# Fitting a minibinder to a response regulator

Our target was a cyanobacterial response regulator, a protein with a CheY-like receiver domain and a winged-helix DNA-binding domain, though the sequence here may cover only one domain. Its site combined a nonpolar patch with acidic and basic surroundings.

The target sequence: MSCILIAEDERRITAFIDKGLRKYGFSTAIATDGEQAVLMAQSDKFDLLLLDLGLLVKDGWTVLAELRQQGKQLPIIIVTARDDVAEKKVGLQYEANDYLTKPFRFQDLLARVHNHLGSGLMK

The starting 86-residue helical minibinder: GETALEMAERLRRRLRRQARRRVRDEEELEEALKDLDKWIAEYERLIRRGELTESRVEAFIRAFDSYGDVFAGAADRLRAIYRRAQ

In silico complex, binder last:
């Protein structure tokens, strides 16, 4: 059973993602700010991180950078409402594995999760 | 008057009632209502943070439009909320 860390501070969004992923056989945990996200992701208990860029305390870019500096290779899908045309280029600079732009349908998230499970193991 | 956030919650309630009238399939309706709640929550979050942009508004409109007539009328209201938030 794959375990997914959801780093998102909006309760309605985390509840939606959590319930949907559990319906499809994943286990989940929720980090509601960037410091918690780093702490939990360090445990090596997660197969994938869904990372919101707008996290409180420590923004999602900082979370991504810190985890990669620590050598964490788990797949990271950035979830963002930003319009930045360079989002993919920034993600490649920080070694994110994919992007999902808000608003999204659950099936789009699920497809990306399936595509990236296992991709971070080679680092 | 009515704040952008109050307008967004009013839109959410309106679109929930509209979807219940227009969608007969229970699973389809549940999916639509969950997306509605999630999308309005994020729209409100962007308003609270001063991060809502015209490009993001159009992305939300495309998302609501993907449900066809279920959420008809959402586009104009989302734009009005954005103008109020300026």
């Amino acid at each position: 059973m794959s375990c997914i860390l959801i780093a998102e501070d909006e309760r309605r969004i985390t509840a939606f993602i959590d319930k949907g992923l559990r319906k499809y056989g994943f286990s989940t945990a929720i980090a509601t700010d960037g410091e918690q996200a780093v702490l939990m992701a360090q445990s090596d208990k997660f197969d994938l991180l869904l990372l919101d860029l707008g996290l409180l305390v420590k923004d999602g870019w900082t979370v991504l950078a810190e985890l990669r500096q620590q050598g964490k290779q788990l797949p990271i899908i950035i979830v963002t409402a930003r319009d930045d045309v360079a989002e993919k280029k920034v993600g490649l600079q920080y070694e994110a594995n994919d992007y999902l732009t808000k608003p999204f349908r659950f099936q789009d998230l699920l497809a990306r999760v399936h595509n990236h499970l296992g991709s971070g193991l080679m680092k | 008057g009515e704040t952008a956030l109050e307008m967004a919650e009013r839109l959410r309630r309106r679109l929930r009632r509209q979807a219940r009238r227009r969608v007969r399939d229970e699973e389809e309706l549940e999916e639509a209502l969950k997306d509605l709640d999630k999308w309005i929550a994020e729209y409100e979050r962007l308003i609270r943070r001063g991060e809502l942009t015209e490009s993001r508004v159009e992305a939300f409109i495309r998302a609501f439009d993907s449900y066809g007539d279920v959420f008809a009328g959402a586009a104009d209201r989302l734009r009005a909320i954005y103008r109020r938030a300026q």

All the structures and binding outcomes here were computed, and none was measured. Each variant was built on the best design so far, the working design, and compared with it. Residues belong to the binder unless marked as the target's.

## The acidic pocket and the nonpolar patch

We began with p.Arg49Lys, in helix 2. The arginine had formed a salt bridge with target Asp9 and a hydrogen bond to the backbone of target Gly54. This variant came out behind in the prediction. Lysine only grazed target Asp9, perhaps because its single amino group could not span both partners.

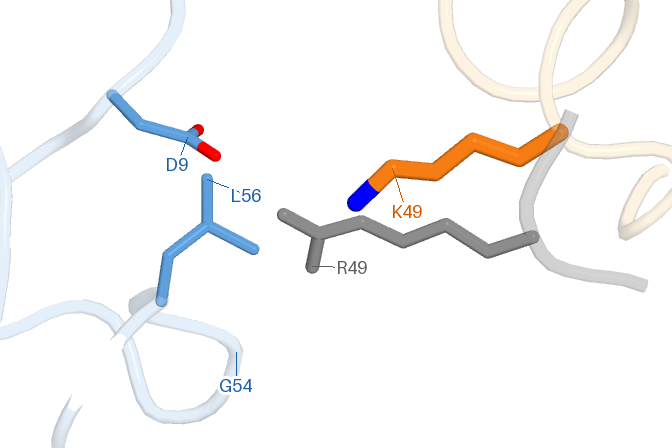
Here is p.Arg49Lys, with the old side chain gray, the new one orange, and target Asp9, Gly54 and Leu56 blue. Dashes in these pictures mark polar contacts in a single prediction; some don't hold up in repeat predictions, and the text doesn't count them.

Next came p.Lys34Phe + p.Ala80Glu. Lys34, in helix 2, had rested against target Phe16, while Ala80, in helix 4, had no lasting contact. The pair came out ahead and became the working design. Phe34 met target Phe16, Gly20 and Phe106, Glu80 stayed clear, and Arg56 let go of target Ala81. Broader nonpolar packing seemed the likely reason, though neither replacement was tested alone.

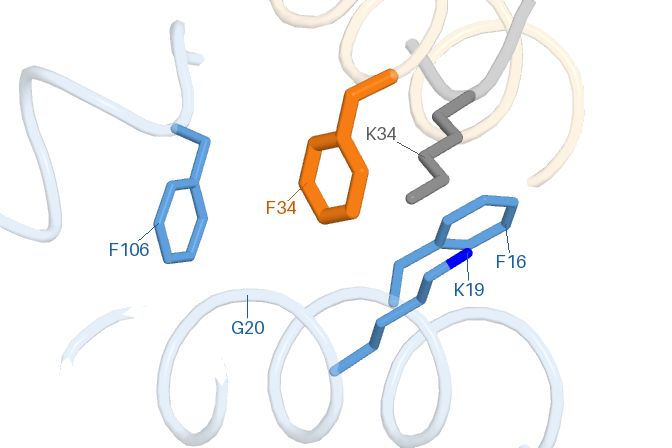
This is p.Lys34Phe among target Phe16, Lys19, Gly20 and Phe106.

In helix 3, p.Phe60His changed a ring that lay against target Pro103. The prediction was about level, so phenylalanine stayed. Histidine touched the same proline, suggesting that another flat ring could serve.

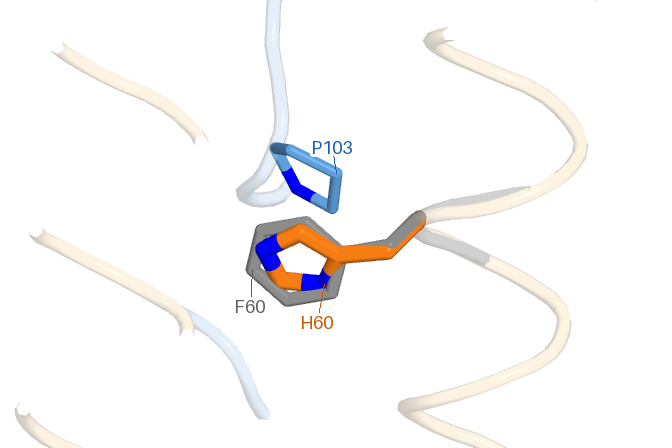
Target Pro103 appears beside p.Phe60His.

Then we had p.Asp37Glu + p.Trp39Phe + p.Phe60Gln + p.Tyr67His. Asp37, Phe60 and Tyr67 had touched target Phe16, Pro103 and Arg105, respectively. Trp39 had covered target Pro103 through Arg105 and hydrogen-bonded to the backbone of target Phe104. Together, the replacements came out behind. That bond disappeared and His67 scarcely reached target Arg105. These losses may have outweighed gains elsewhere, including a salt bridge from Asp35 to that arginine.

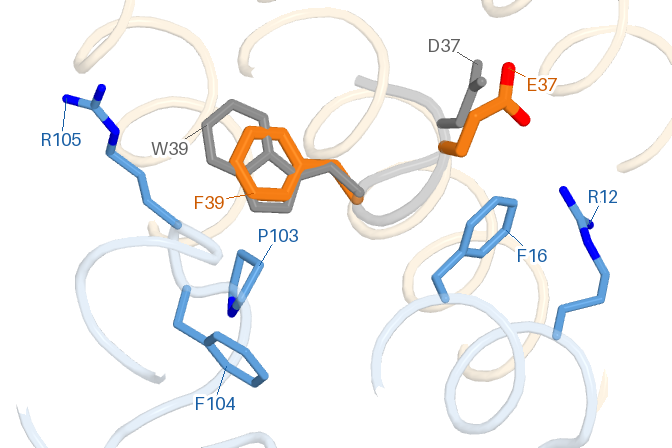
The view shows p.Trp39Phe + p.Asp37Glu with target Phe16, Pro103, Phe104 and Arg105.

With p.Tyr43Phe, a hydroxyl left a helix 2 residue that had no steady target contact. The prediction put this variant ahead, and it was carried forward. Phe43 had no steady partner either, so the contacts did not explain the gain.

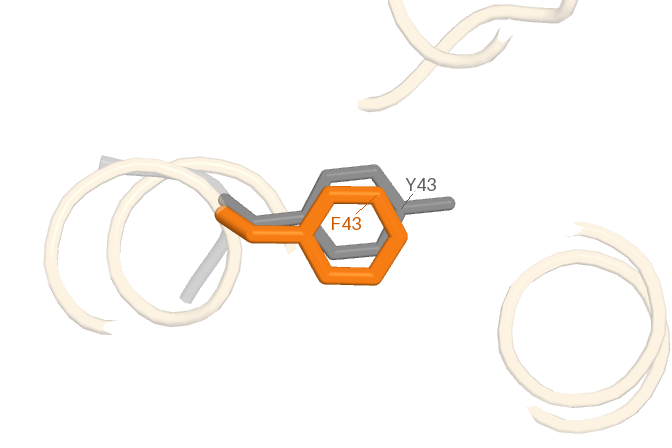
No target residue is near enough to appear with p.Tyr43Phe.

## Along helix 2

The replacement p.Asp35Ile removed an aspartate that leaned on target Arg105 and hydrogen-bonded to the backbone of target Phe106. It came out far behind, and the binder could not be placed reliably. A plausible cause was that isoleucine's side chain could not accept a hydrogen bond.

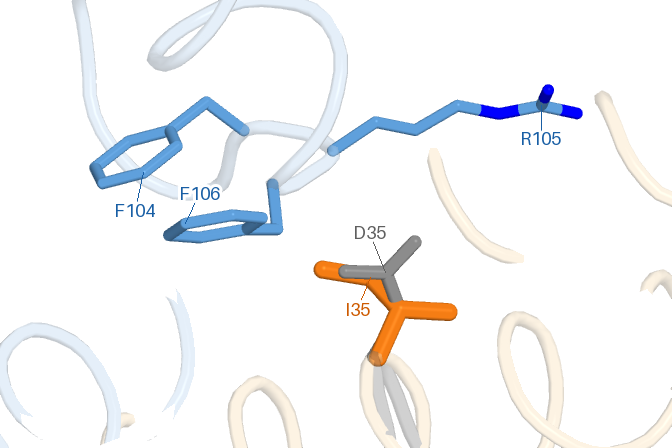
Laid onto the earlier pose, p.Asp35Ile sits by target Phe104, Arg105 and Phe106.

In p.Phe34Lys + p.Glu42Leu + p.Phe60Tyr + p.Tyr67Arg, the outgoing Phe34 had contacted target Phe16, Lys19 and Phe106. The others had touched target Ile13, Pro103 and Arg105, in that order. This variant fell far behind in the prediction, with no trustworthy pose. Lost aromatic packing may have contributed, but no single replacement could be blamed.

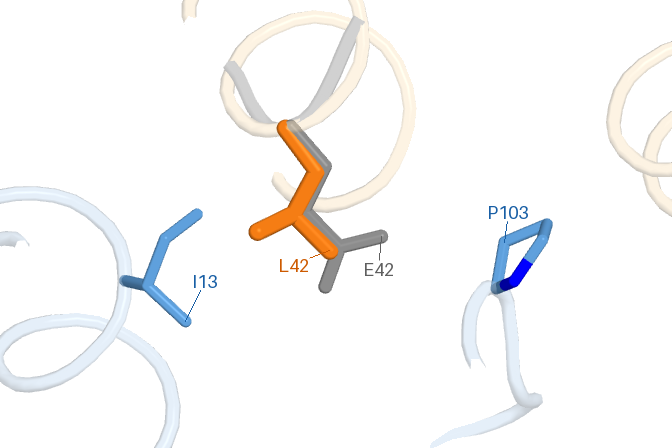
An overlay on the earlier pose shows p.Glu42Leu with target Ile13 and Pro103.

What about p.Glu31Leu + p.Glu42Arg? These glutamates had rested on target Gln107 and Ile13, respectively. The pair came out far behind. Leu31 kept its contact, while Arg42 formed a salt bridge with target Glu10 but approached target Lys102, and Arg49 lost its bridge to target Asp9. The added positive charge may have disturbed this network, although its effect was not isolated.

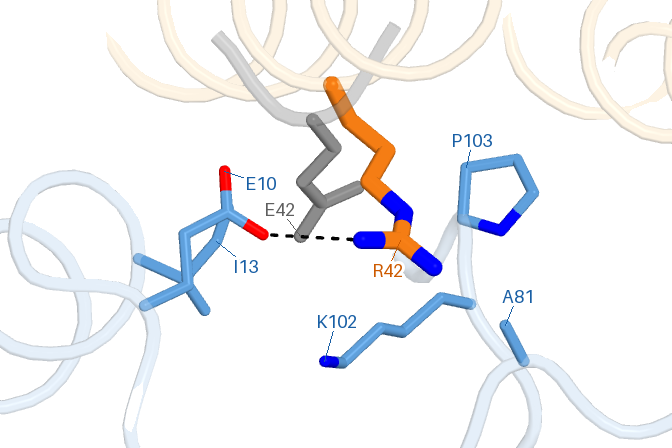
Target Glu10, Ile13 and Lys102 surround p.Glu42Arg.

The next variant was p.Glu9His + p.Glu30Ala + p.Asp35Gly + p.Tyr67Phe. Glu9, in helix 1, had brushed target Arg12, and Glu30 had paired with target Lys23. Asp35 had bonded to the target backbone and, like Tyr67, touched target Arg105. The prediction left this combination far behind, without a dependable pose. Removing the carboxylates at 30 and 35 offered one possible explanation.

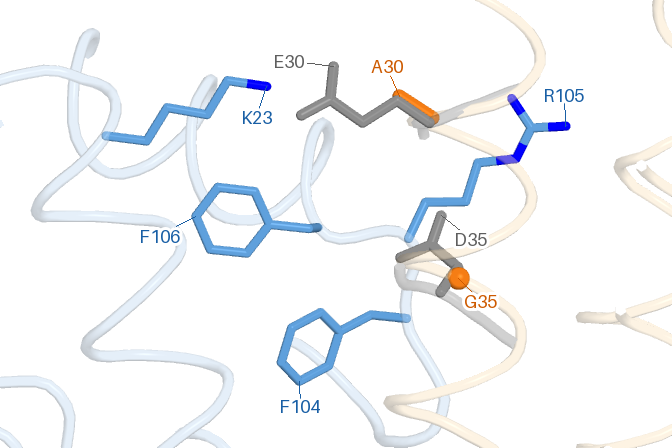
Superimposed on the earlier pose, p.Asp35Gly + p.Glu30Ala appears with target Lys23, Arg105 and Phe106.

On its own, p.Asp35Arg reversed the charge beside target Arg105 and Phe106. It too came out far behind, its placement uncertain. Like isoleucine and glycine, arginine presumably could not reproduce the aspartate's hydrogen bond, and it may also have repelled target Arg105.

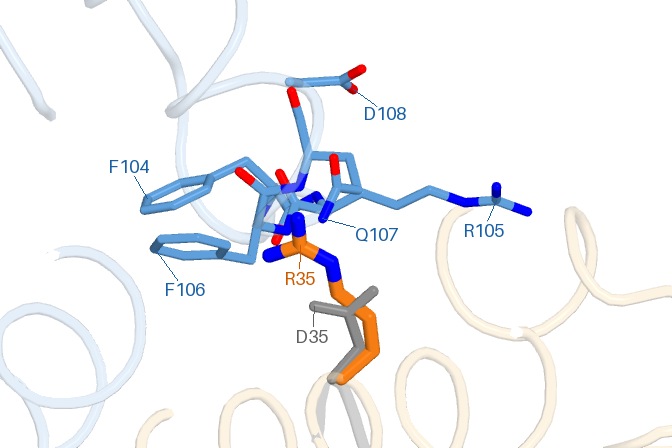
Here p.Asp35Arg is laid onto the earlier pose near target Arg105, Phe106 and Gln107.

We then saw p.Glu31Lys + p.Asp35Ala + p.Arg48Val + p.Ser66Arg. Glu31 had touched target Gln107, and Asp35 had held its backbone bond. Arg48 had sat near target Arg12, and Ser66 had skimmed target Arg105. The variant finished far behind, with no convincing pose. That fitted a need for Asp35, though the other replacements could have mattered.

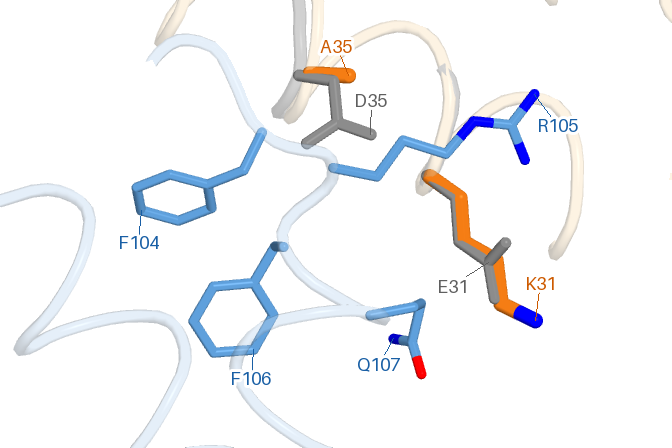
Set on the earlier pose, p.Asp35Ala + p.Glu31Lys appears with target Arg105, Phe106 and Gln107.

## Around target Arg12 and Pro103

With p.Ala41Leu, a small helix 2 side chain against target Arg12 grew larger. It came out roughly even and was not kept. Leucine also reached target Phe16, but Glu44 lost its salt bridge to target Arg12, so the changes may have cancelled.

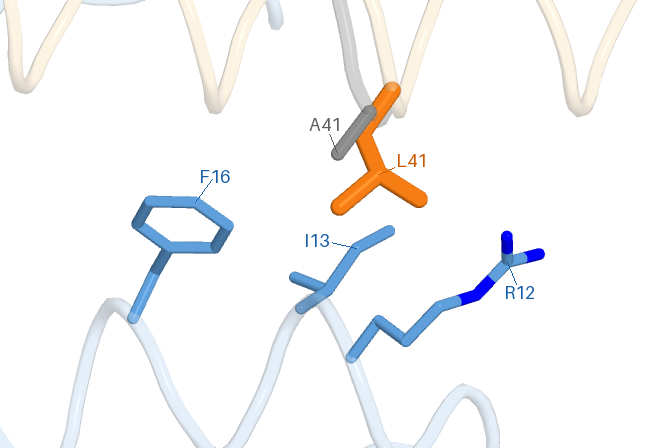
This close-up shows p.Ala41Leu with target Arg12, Ile13 and Phe16.

Further along, p.Arg48Asp replaced a positive charge lying near the similarly charged target Arg12. The prediction hardly moved, and Arg48 stayed. Aspartate found no steady partner, suggesting that little depended on this repulsion.

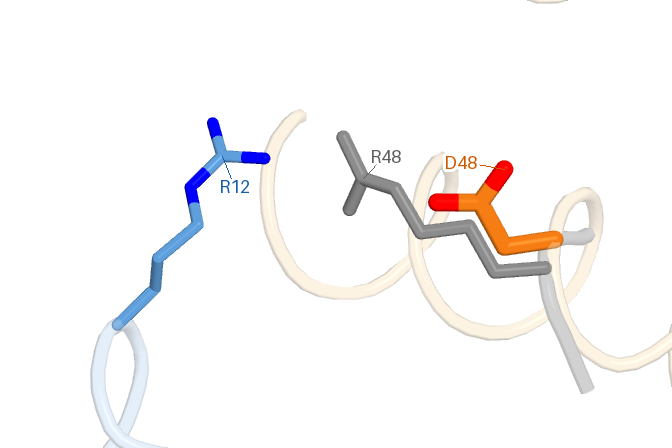
Target Arg12 is drawn with p.Arg48Asp.

Back in helix 3, p.Phe60Tyr added a hydroxyl to the ring against target Pro103. This variant ran about level with the working design, which stood. Tyrosine preserved the packing, as histidine had, so a ring seemed sufficient. The binder's own Arg12 also came near the target's Arg12.

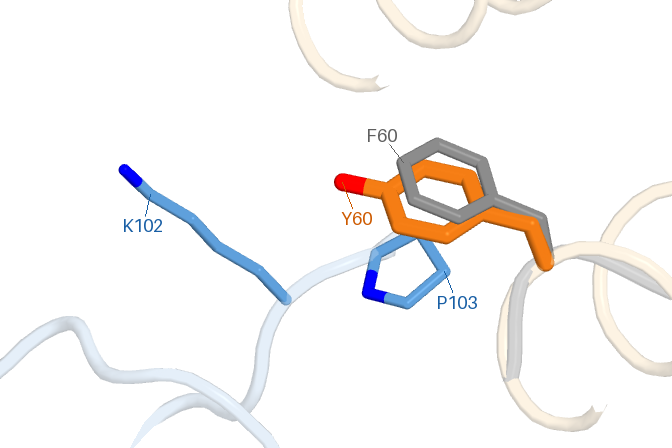
Here p.Phe60Tyr lies beside target Lys102 and Pro103.

Next was p.Glu30Val + p.Glu44Gln + p.Ala59Arg + p.Arg62Leu. The glutamates had formed salt bridges with target Lys23 and Arg12, respectively. Ala59 had just reached target Pro103, and Arg62 had no stable partner. The set came out far behind, and no reliable complex emerged. Lost salt bridges or crowding at position 59 could have been responsible.

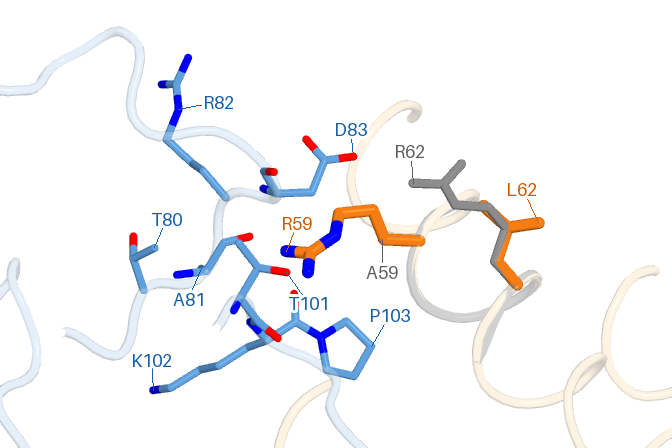
Overlaid on the earlier pose, p.Ala59Arg + p.Arg62Leu appears with target Arg82, Asp83 and Pro103.

## The middle of the interface

The replacement p.Lys38Tyr changed a helix 2 lysine that lay on target Phe16 and hydrogen-bonded to the backbone of target Phe104. It came out ahead in the prediction and became the working design. Tyrosine gave up the bond but nestled against target Ile13, Phe16 and Phe104, probably suiting that nonpolar surface better. Salt bridges also appeared from Glu42 to target Lys102, and from Arg48 and Arg49 to target Glu10.

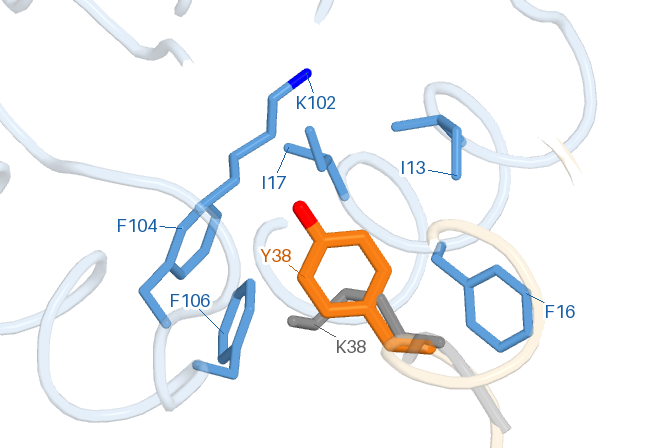
Target Ile13, Phe16 and Phe104 frame p.Lys38Tyr.

In p.Asp37Glu + p.Trp39Phe + p.Ala41Leu + p.Arg62Glu, both Asp37 and Ala41 had touched target Phe16. Trp39 had covered target Pro103 through Arg105 with its backbone bond, and Arg62 had faced target Arg82. The prediction placed this variant ahead, and it was kept.

Glu62 turned a like-charge encounter into a salt bridge, Leu41 met target Arg12 and Ile13, and Tyr38 reached target Pro103. Meanwhile Glu37 lost contact, Phe39 retained only target Pro103 and Arg105, and Glu42 and Glu44 lost their salt bridges. The gains presumably outweighed the losses, but the credit belonged to the set.

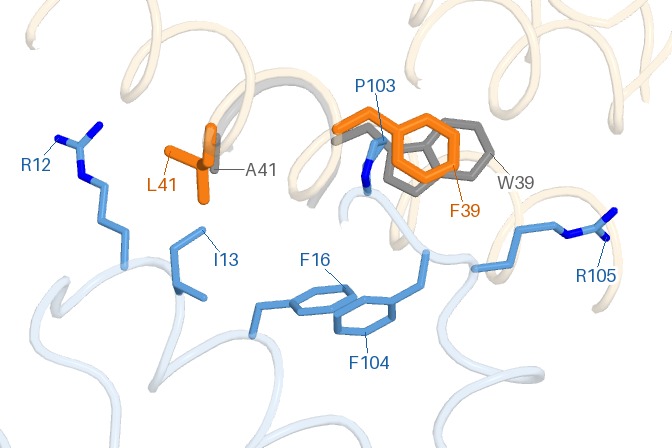
This is p.Trp39Phe + p.Ala41Leu with target Arg12, Ile13, Pro103 and Arg105.

## The whole interface

That variant was the best overall, far ahead of the start in the prediction and with a confidently modelled interface. It carried p.Lys34Phe + p.Asp37Glu + p.Lys38Tyr + p.Trp39Phe + p.Ala41Leu + p.Tyr43Phe + p.Arg62Glu + p.Ala80Glu.

The final sequence: GETALEMAERLRRRLRRQARRRVRDEEELEEALFDLEYFILEFERLIRRGELTESRVEAFIEAFDSYGDVFAGAADRLREIYRRAQ

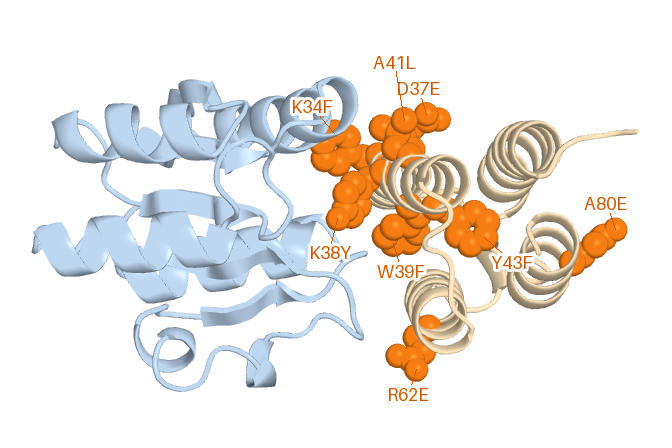
The final complex has the target in pale blue, the binder in pale orange, and side chains changed from the start as orange spheres.

So what did this target want? The predictions favored aromatic side chains at 34 and 38, over the patch around target Phe16, and aspartate at 35, bonded to the backbone of target Phe106. Rings at 39, 60 and 67 covered target Pro103 and Arg105, with histidine or tyrosine tolerated at 60. Phenylalanine was preferred at 43, without direct contact.

Around that core, the favored design matched charges: Arg45, Arg49 and Arg56 met the target's acidic residues, while Glu30 and Glu62 met target Lys23 and Arg82. Leu41 and Glu62 came out ahead only as part of a set. The predictions argued against lysine at 49 and, less certainly because other replacements came along, against losing Glu30 or Glu42. Above all, they argued against replacing Asp35, since every variant that did so came out far behind.